Target, a DUF1492 domain-containing protein: MRPKDYLSQVRHIDNEIDSKIKLLEDLRARAMSIGSLEVKDKVQSSGGLDFSDWMDRYVDLQKEVTDKVDELIDLKQRIISQIDRMENPLYRLILVSRYLRDMRLGEIAARYNYNYGYIKNAHGNALLEFKEKNPEVFHD

Starting binder, a nanobody: QVQLVESGGGLVQVGGSLRLSCVVSGSVSNILEIGWYRQAPGKRREMVADIVFHDIISYAGSVKGRFTISRDNAKKTSYLQMNNVKPEDTGVYYCRLLSVFDYWGQGTQVTVSS

Structure prediction before any mutation:
């Protein structure tokens, strides 16, 4: 696994959580707004099966969100500690800002008064130091 | 349980000075940012100064050279020294502590008058 792929897991897990929360909101809205009228038409013959199935799916999805939030917390704690092993303060700033503060490289350059090309090259070098200081994470 | 409490706000004359403090209660590990933000009425909250990852300090262009952020780790306190204040510095000042979680204080009002 490349250092960039490892660090990008934060954003990927965060996107999964957001998608699942949107699905939770959609399920909740259907139950509360309109589904009760059409569900009543269906449910007169099949009782609480549709509601029970909806409930099971809703509860399962809530657990998936909780599990993913816990995973994100654990990953962030590990990454913070791993970045802290690095010696170059600019490289630490770039990795924290890019992967834990969700800033694009252009925003980092503008915020801290650096040339964009310089930050882009420094980002590549920061990933190399991250790999070097964290050999237990990056096996061949 | 983590709480951030700002103090030191108030009324200050143009060109004057004011020192804001932010005390952290509770334990926080893995601190990424200690910052000061401000919000004028009808505007979005904006960064004023921050300390990122132990020792990288930056300032908004509008306050650079006039404001200084610092911290005292033993007292779990961050400071914003505001010098040569201007009317545009008026607003509610919030301290921020970013770790795995994002913590904000309730804010302290700063009003700059002529």
């Amino acid at each position: 696994m490349r250092p960039k792929d490892y660090l990008s897991q934060v954003r990927h897990i965060d996107n999964e959580i957001d998608s699942k929360i949107k699905l939770l909101e959609d399920l909740r809205a259907r139950a509360m707004s309109i589904g009760s009228l059409e569900v009543k038409d269906k449910v007169q013959s099949s009782g609480g099966l549709d509601f029970s199935d909806w409930m099971d799916r809703y509860v399962d999805l809530q657990k998936e969100v909780t599990d993913k939030v816990d995973e994100l917390i654990d990953l962030k704690q590990r990454i913070i500690s791993q970045i802290d092993r690095m010696e170059n303060p600019l490289y630490r700033l770039i990795l924290v800002s890019r992967y834990l503060r969700d800033m694009r490289l252009g925003e980092i350059a503008a915020r801290y008064n650096y040339n964009y090309g310089y930050i882009k090259n420094a980002h590549g070098n920061a990933l190399l130091e991250f790999k070097e200081k964290n050999p237990e994470v990056f096996h061949d | 349980q983590v709480q951030l409490v700002e103090s030191g706000g108030g009324l200050v004359q143009v060109g004057g000075s004011l020192r804001l403090s932010c005390v952290v209660s509770g334990s926080v590990s893995n601190i990424l940012e200690i910052g000061w933000y401000r919000q004028a009425p009808g505007k979005r909250r904006e960064m004023v100064a921050d300390i990122v990852f132990h020792d990288i300090i930056s300032y908004a262009g509008s306050v650079k050279g006039r404001f200084t952020i610092s911290r005292d780790n033993a007292k779990k306190t961050s400071y914003l020294q505001m010098n040569n204040v201007k009317p545009e510095d008026t607003g509610v000042y919030y301290c921020r502590l970013l770790s795995v979680f994002d913590y904000w204080g309730q804010g302290t009002q700063v009003t700059v008058s002529s």

Residues are numbered sequentially along each chain, not by an antibody scheme. Every structure here was computer-generated, and every effect on binding was predicted from those modelled interfaces rather than measured.

The site was mostly helical, with hydrophobic target residues (I73, I80, L93, V96, L100) lying beside three arginines (R92, R101, R111). In the starting binder, CDR1 placed L32 on the hydrophobic surface and paired E33 with target R101. CDR2 spanned target residues from D84 to Y112, while V100 and F101 of CDR3 met target I73.

## Candidate 1: L32D and D55Y

With L32D in CDR1 and D55Y in CDR2, the complex was predicted to form far less readily. L32 had nestled against target I80, V96 and L100, and D55 had formed a salt bridge with target R92. The variant could not be placed reliably. Burying a carboxylate among hydrocarbons is costly, but the effects of the two swaps could not be separated.

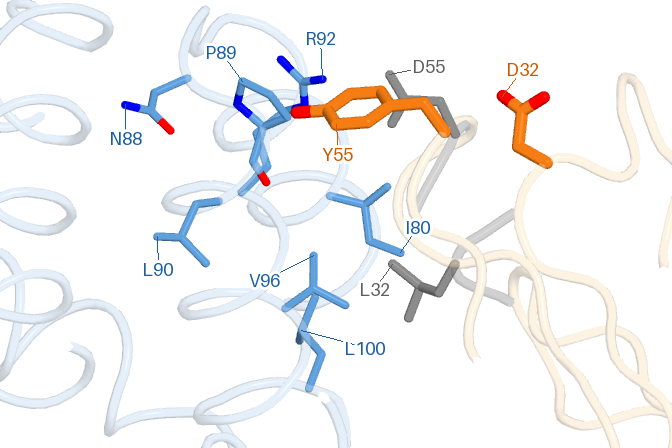
L32D and D55Y laid onto the earlier pose, with old side chains gray, new ones orange, and target residues, including I80, R92, V96 and L100, blue. Only one of the repeated predictions is pictured each time, with dashes for its possible hydrogen bonds; a bond that most other predictions lack is treated as absent in the text.

## Candidate 2: H54F, I56M and S58W

What H54F, I56M and S58W produced was much weaker predicted binding. In CDR2, H54 had hydrogen-bonded to target D84, I56 had touched target L93, and S58 had rested against target Y112. No dependable pose emerged afterwards. Added bulk may have crowded the interface, though no single swap could be blamed.

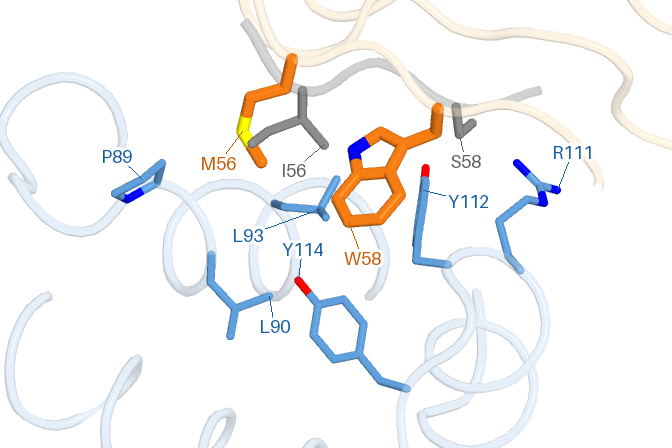
S58W and I56M near target L93, R111 and Y112.

## Candidate 3: D55E

Bearing D55E, the binder was expected to bind more strongly. Both acids formed a salt bridge with target R92, so the contacts alone did not explain the gain. Glutamate is one methylene longer and perhaps reached the arginine more comfortably. This candidate became the current lead.

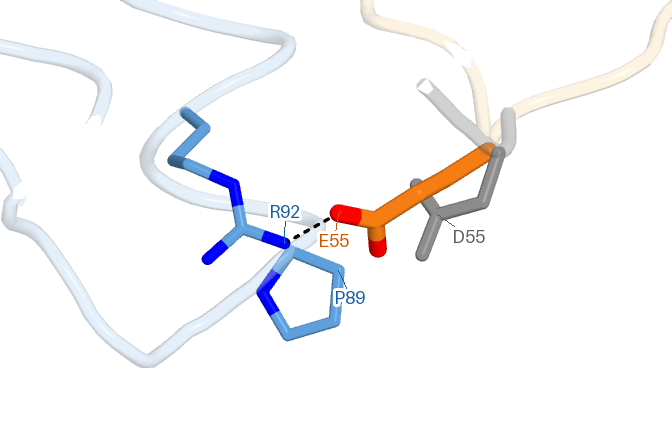
D55E beside target P89 and R92.

## Candidate 4: V52A

V52A amounted to a large loss for computed binding. The CDR2 valine had sat against target L93, and with alanine the binder found no convincing placement. Removing two methyl groups probably left a gap where close hydrophobic packing had been.

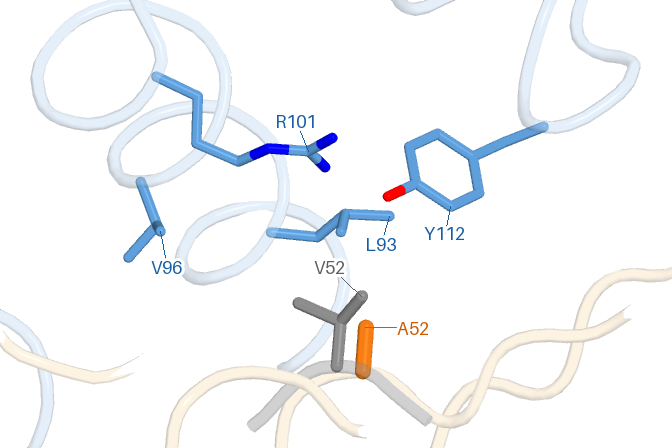
V52A with target L93, V96, R101 and Y112.

## Candidate 5: E55Y

The predicted outcome of E55Y was a loss of binding. Glutamate had paired with target R92, whereas tyrosine only grazed that arginine and target P89. The neutral ring apparently gave up a charge pair without finding enough surface to compensate.

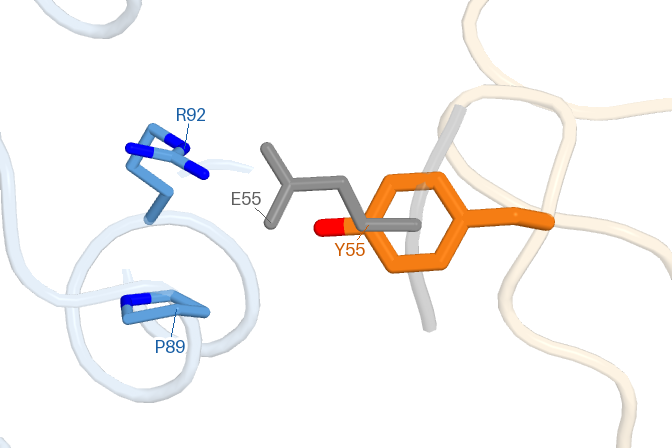
E55Y beside target P89 and R92.

## Candidate 6: D50N

The D50N variant's modelled engagement with the target faded sharply. D50 in CDR2 had bridged target R101 and R111, and with asparagine the pose became uncertain. Because asparagine keeps nearly the same shape but is neutral, this comparison pointed to the negative charge as the important feature.

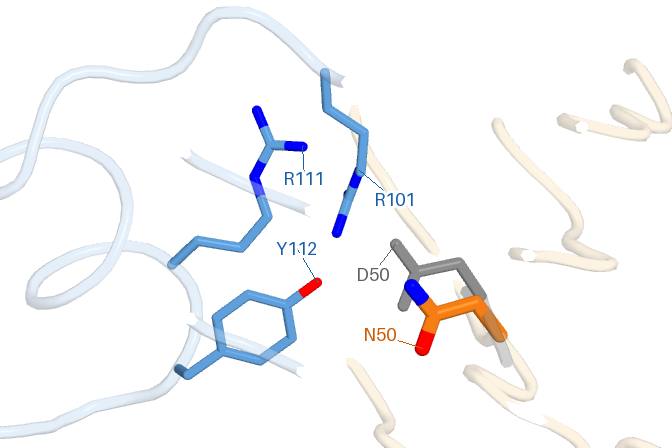
D50N with target R101, R111 and Y112.

## Candidate 7: H54G and I56F

After H54G and I56F, the complex was predicted to form more readily. H54 no longer had a lasting target contact in the current lead, and glycine made none either. F56 kept isoleucine's contacts with target L93 and Y112 and also reached target P89. The ring's broader surface was a plausible cause, although glycine may have helped the loop adjust. Both swaps joined D55E in the current lead.

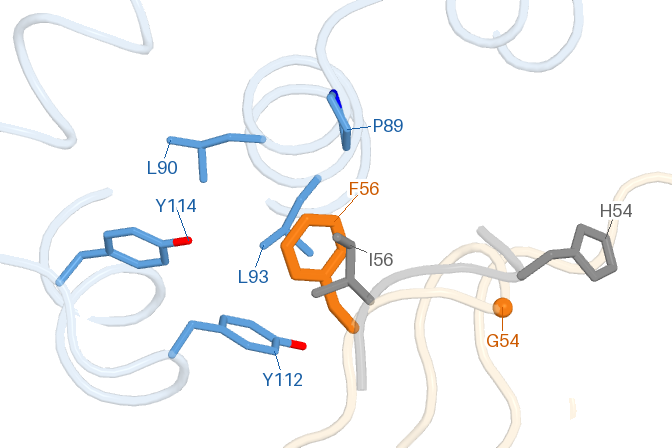
I56F and H54G with target P89, L93 and Y112.

## Candidate 8: F56Y and S58N

Together, F56Y and S58N produced far weaker computed binding. Y56 still met target P89 and L93 but lost target Y112, while N58 kept target Y112 and lost serine's contact with target R111. Both side chains had grown, suggesting a snug fit here, but their shares of the loss were unknown.

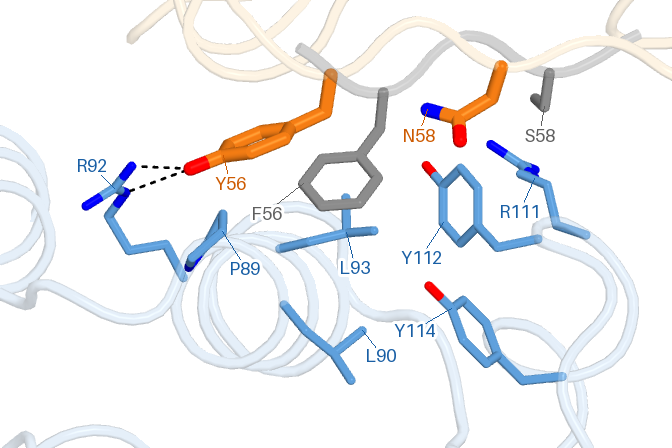
F56Y and S58N near target P89, L93, R111 and Y112.

## Candidate 9: V52E

Carrying V52E, the binder was predicted to bind much less strongly. Valine's contact with target L93 gave way to an unresolved pose. Taken with V52A, this suggested that the position needed both hydrophobic character and enough bulk to fill its space.

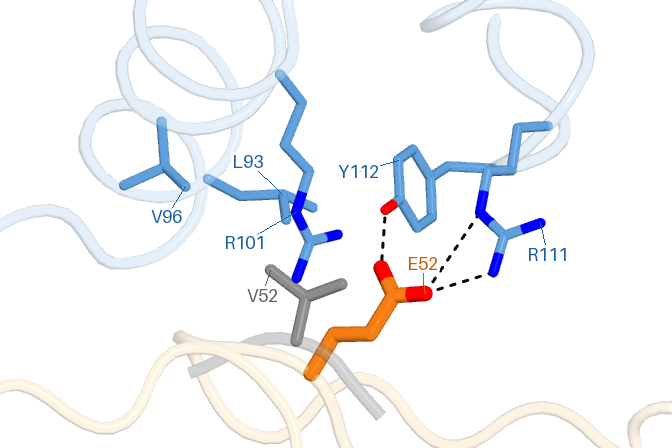
V52E with target L93, V96, R101 and R111.

## Candidate 10: V100D

V100D registered as a loss for predicted binding. The CDR3 valine had lain against target I73, K76 and Q77. Aspartate gained a hydrogen bond to Q77 but let go of K76, and the binder's neighbouring F101 came off target I73. The new bond apparently did not repay the lost packing.

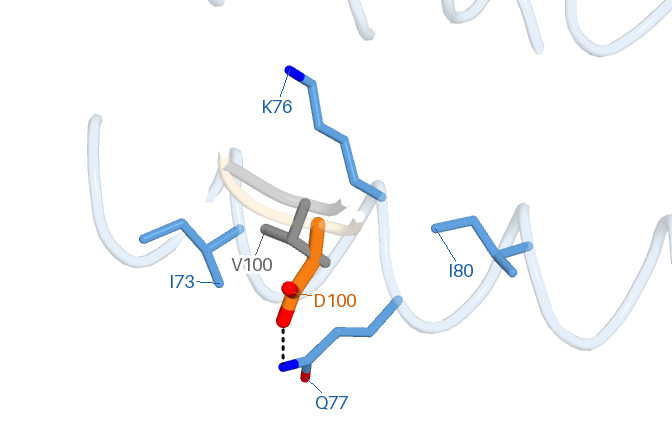
V100D against target I73, K76 and Q77.

## Candidate 11: F53H and L98V

The computed result of F53H and L98V was a loss of binding. F53 in CDR2 had covered target I83, R92 and V96. Histidine kept R92 and hydrogen-bonded to target D84, but left both hydrophobic partners. In CDR3, L98 had brushed target L100 and R101, whereas valine held no consistent contact. Binder V52 picked up target R101, yet reduced packing at either swapped position may have outweighed the gains.

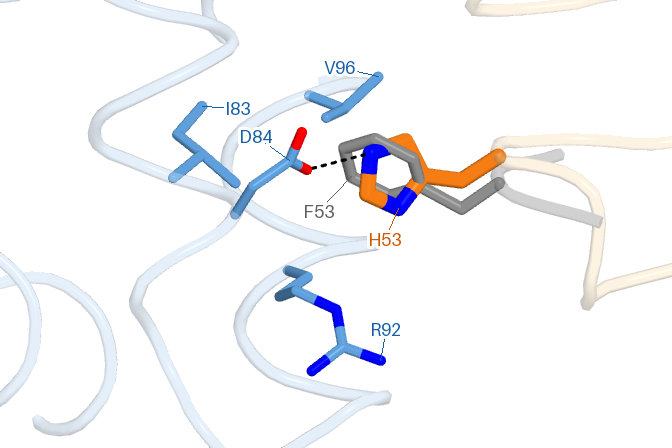
F53H with target I83, D84, R92 and V96.

## Candidate 12: N30Y and V100L

With N30Y and V100L, engagement with the target was expected to fade. Y30 in CDR1 touched target I80 just as asparagine had, gaining no new partner. The new leucine kept target K76 and Q77 but missed target I73. Larger side chains had not extended the interface, and either could have caused the decline.

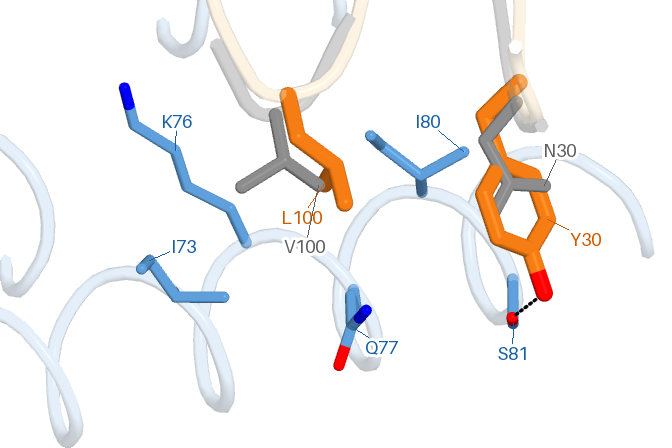
V100L and N30Y near target I73, K76, Q77 and I80.

## Candidate 13: V100W

With V100W, the modelled complex formed far less readily. Tryptophan retained target I73 and Q77 but lost target K76, and binder F101 again parted from I73. The large indole probably fitted poorly against the helix and disturbed its neighbour.

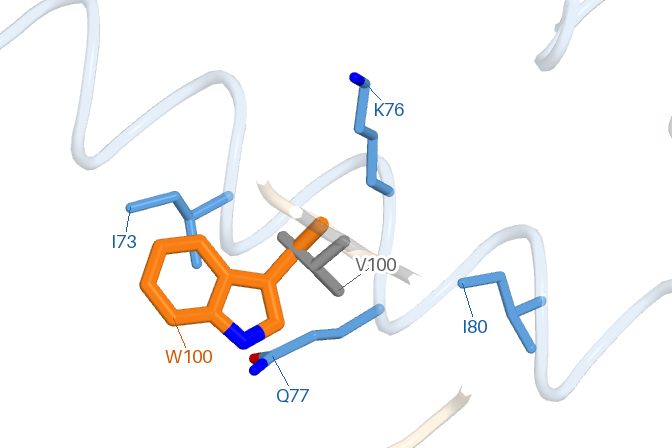
V100W against target I73, K76 and Q77.

## Candidate 14: S58E

What S58E produced was weaker predicted binding. An acid near target R111 might look attractive, but glutamate formed no salt bridge and lost serine's contact with that arginine. It still touched target Y112, while binder F56 no longer did. As with tryptophan and asparagine here, a side chain larger than serine may have been hard to accommodate.

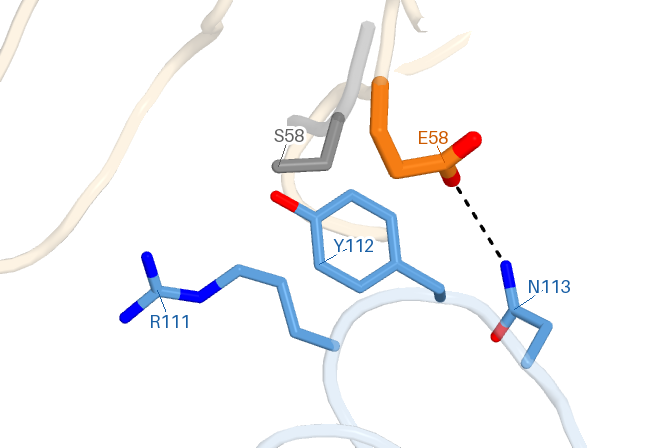
S58E beside target R111, Y112 and N113.

## Candidate 15: N30S, F53Y and S58A

Bearing N30S, F53Y and S58A, the binder was predicted to bind more strongly. Y53 gave up target I83 but hydrogen-bonded to target D84 while holding target R92 and V96, the last of which histidine had lost. A58 preserved the contacts with target R111 and Y112. Meanwhile, S30 only skimmed target I80, and binder E55 lost its salt bridge to R92. Tyrosine's combination of packing and hydrogen bonding could explain the gain, but no swap was tested alone. All three entered the current lead.

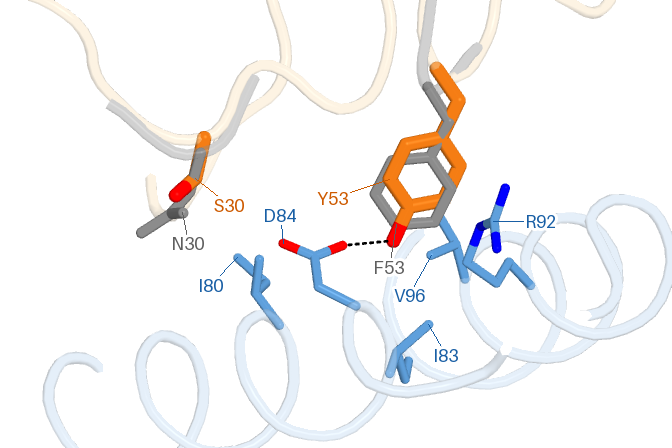
F53Y and N30S with target I80, D84, R92 and V96.

## Candidate 16: E55Q and V100S

E55Q with V100S was a non-event for predicted binding. E55 by now made only glancing contact with target P89 and R92, so glutamine, which grazed P89 alone, probably had little to lose. S100 left target I73, kept target K76 and Q77, and hydrogen-bonded to Q77. Unlike aspartate and tryptophan, it spared the contact made by binder F101, which may explain the tolerance. Neither swap was carried forward.

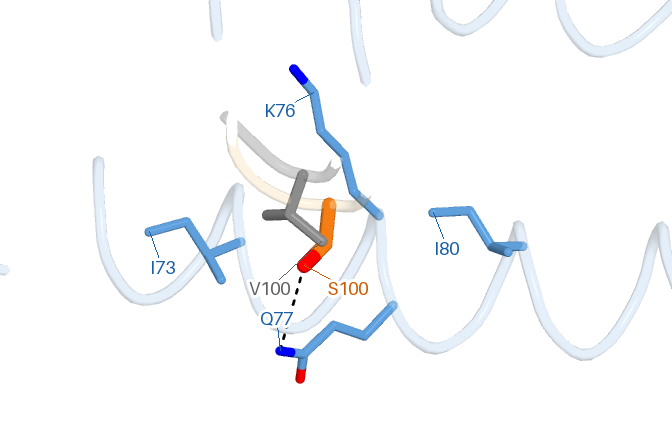
V100S against target I73, K76 and Q77.

## Candidate 17: E33Y, E55S and F101Y

The outcome of E33Y, E55S and F101Y was a loss of computed binding. Y33 leaned against target R101 where glutamate had formed a salt bridge. S55 had no persistent partner, Y101 kept phenylalanine's contact with target I73, and binder V52 gained target Y112. The missing charge pair was the likeliest cause, though it was not isolated.

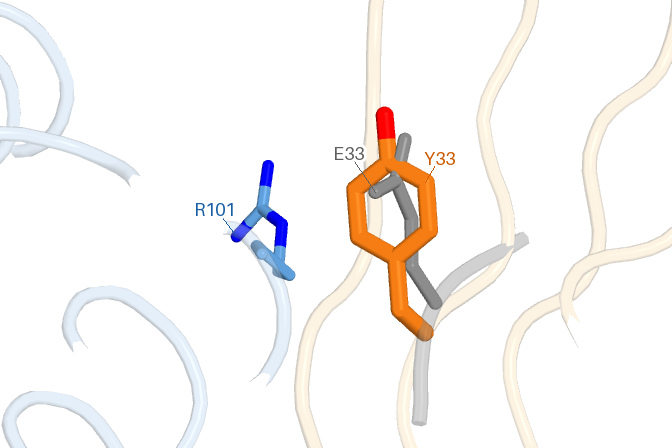
E33Y beside target R101.

## Candidate 18: E33R

The E33R variant's predicted engagement fell steeply. The salt bridge to target R101 was replaced by one to target D70, and the pose shifted. Binder D50 lost its bridge to target R111, and binder V100 left target I73. Repulsion between the new arginine and target R101 plausibly drove the move.

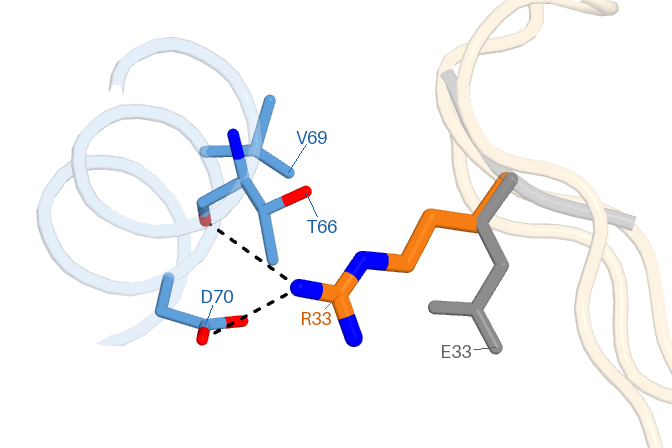
E33R with target T66, V69 and D70, the old binder laid onto the new pose.

## The final design

Candidate 15 was the best overall, carrying N30S, F53Y, H54G, D55E, I56F and S58A. Its predicted binding was far better than that of the starting design, and its interface was modelled with moderate confidence.

Final sequence: QVQLVESGGGLVQVGGSLRLSCVVSGSVSSILEIGWYRQAPGKRREMVADIVYGEFIAYAGSVKGRFTISRDNAKKTSYLQMNNVKPEDTGVYYCRLLSVFDYWGQGTQVTVSS

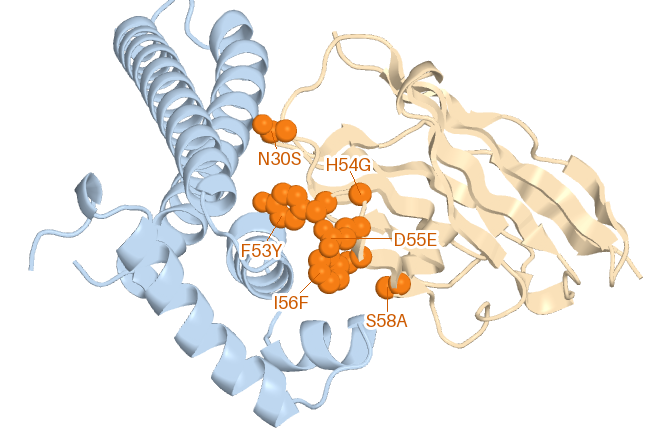
The whole final complex, with the target pale blue, the binder pale orange, and side chains that differ from the start as orange spheres.

The predictions favoured acids at binder positions 33 and 50, with E33 facing target R101 and D50 bridging target R101 and R111. An acid at 55 seemed useful while it reached target R92, and less important afterwards.

Around those charges, they favoured closely fitted hydrophobic side chains: L32 on target I80, V96 and L100, V52 on target L93, and V100 with F101 at target I73. The best design also had F56 across target P89, L93 and Y112, Y53 bonding to target D84, and a small residue at 58, although these swaps arrived in combinations.

The predictions argued against removing or reversing the charge at binder positions 33 and 50, shrinking or charging 52, and putting bulk or an acid at 58 or 100. An acid at 32 was also suspect. A new hydrogen bond or salt bridge was no guarantee of a predicted gain when the surrounding packing suffered.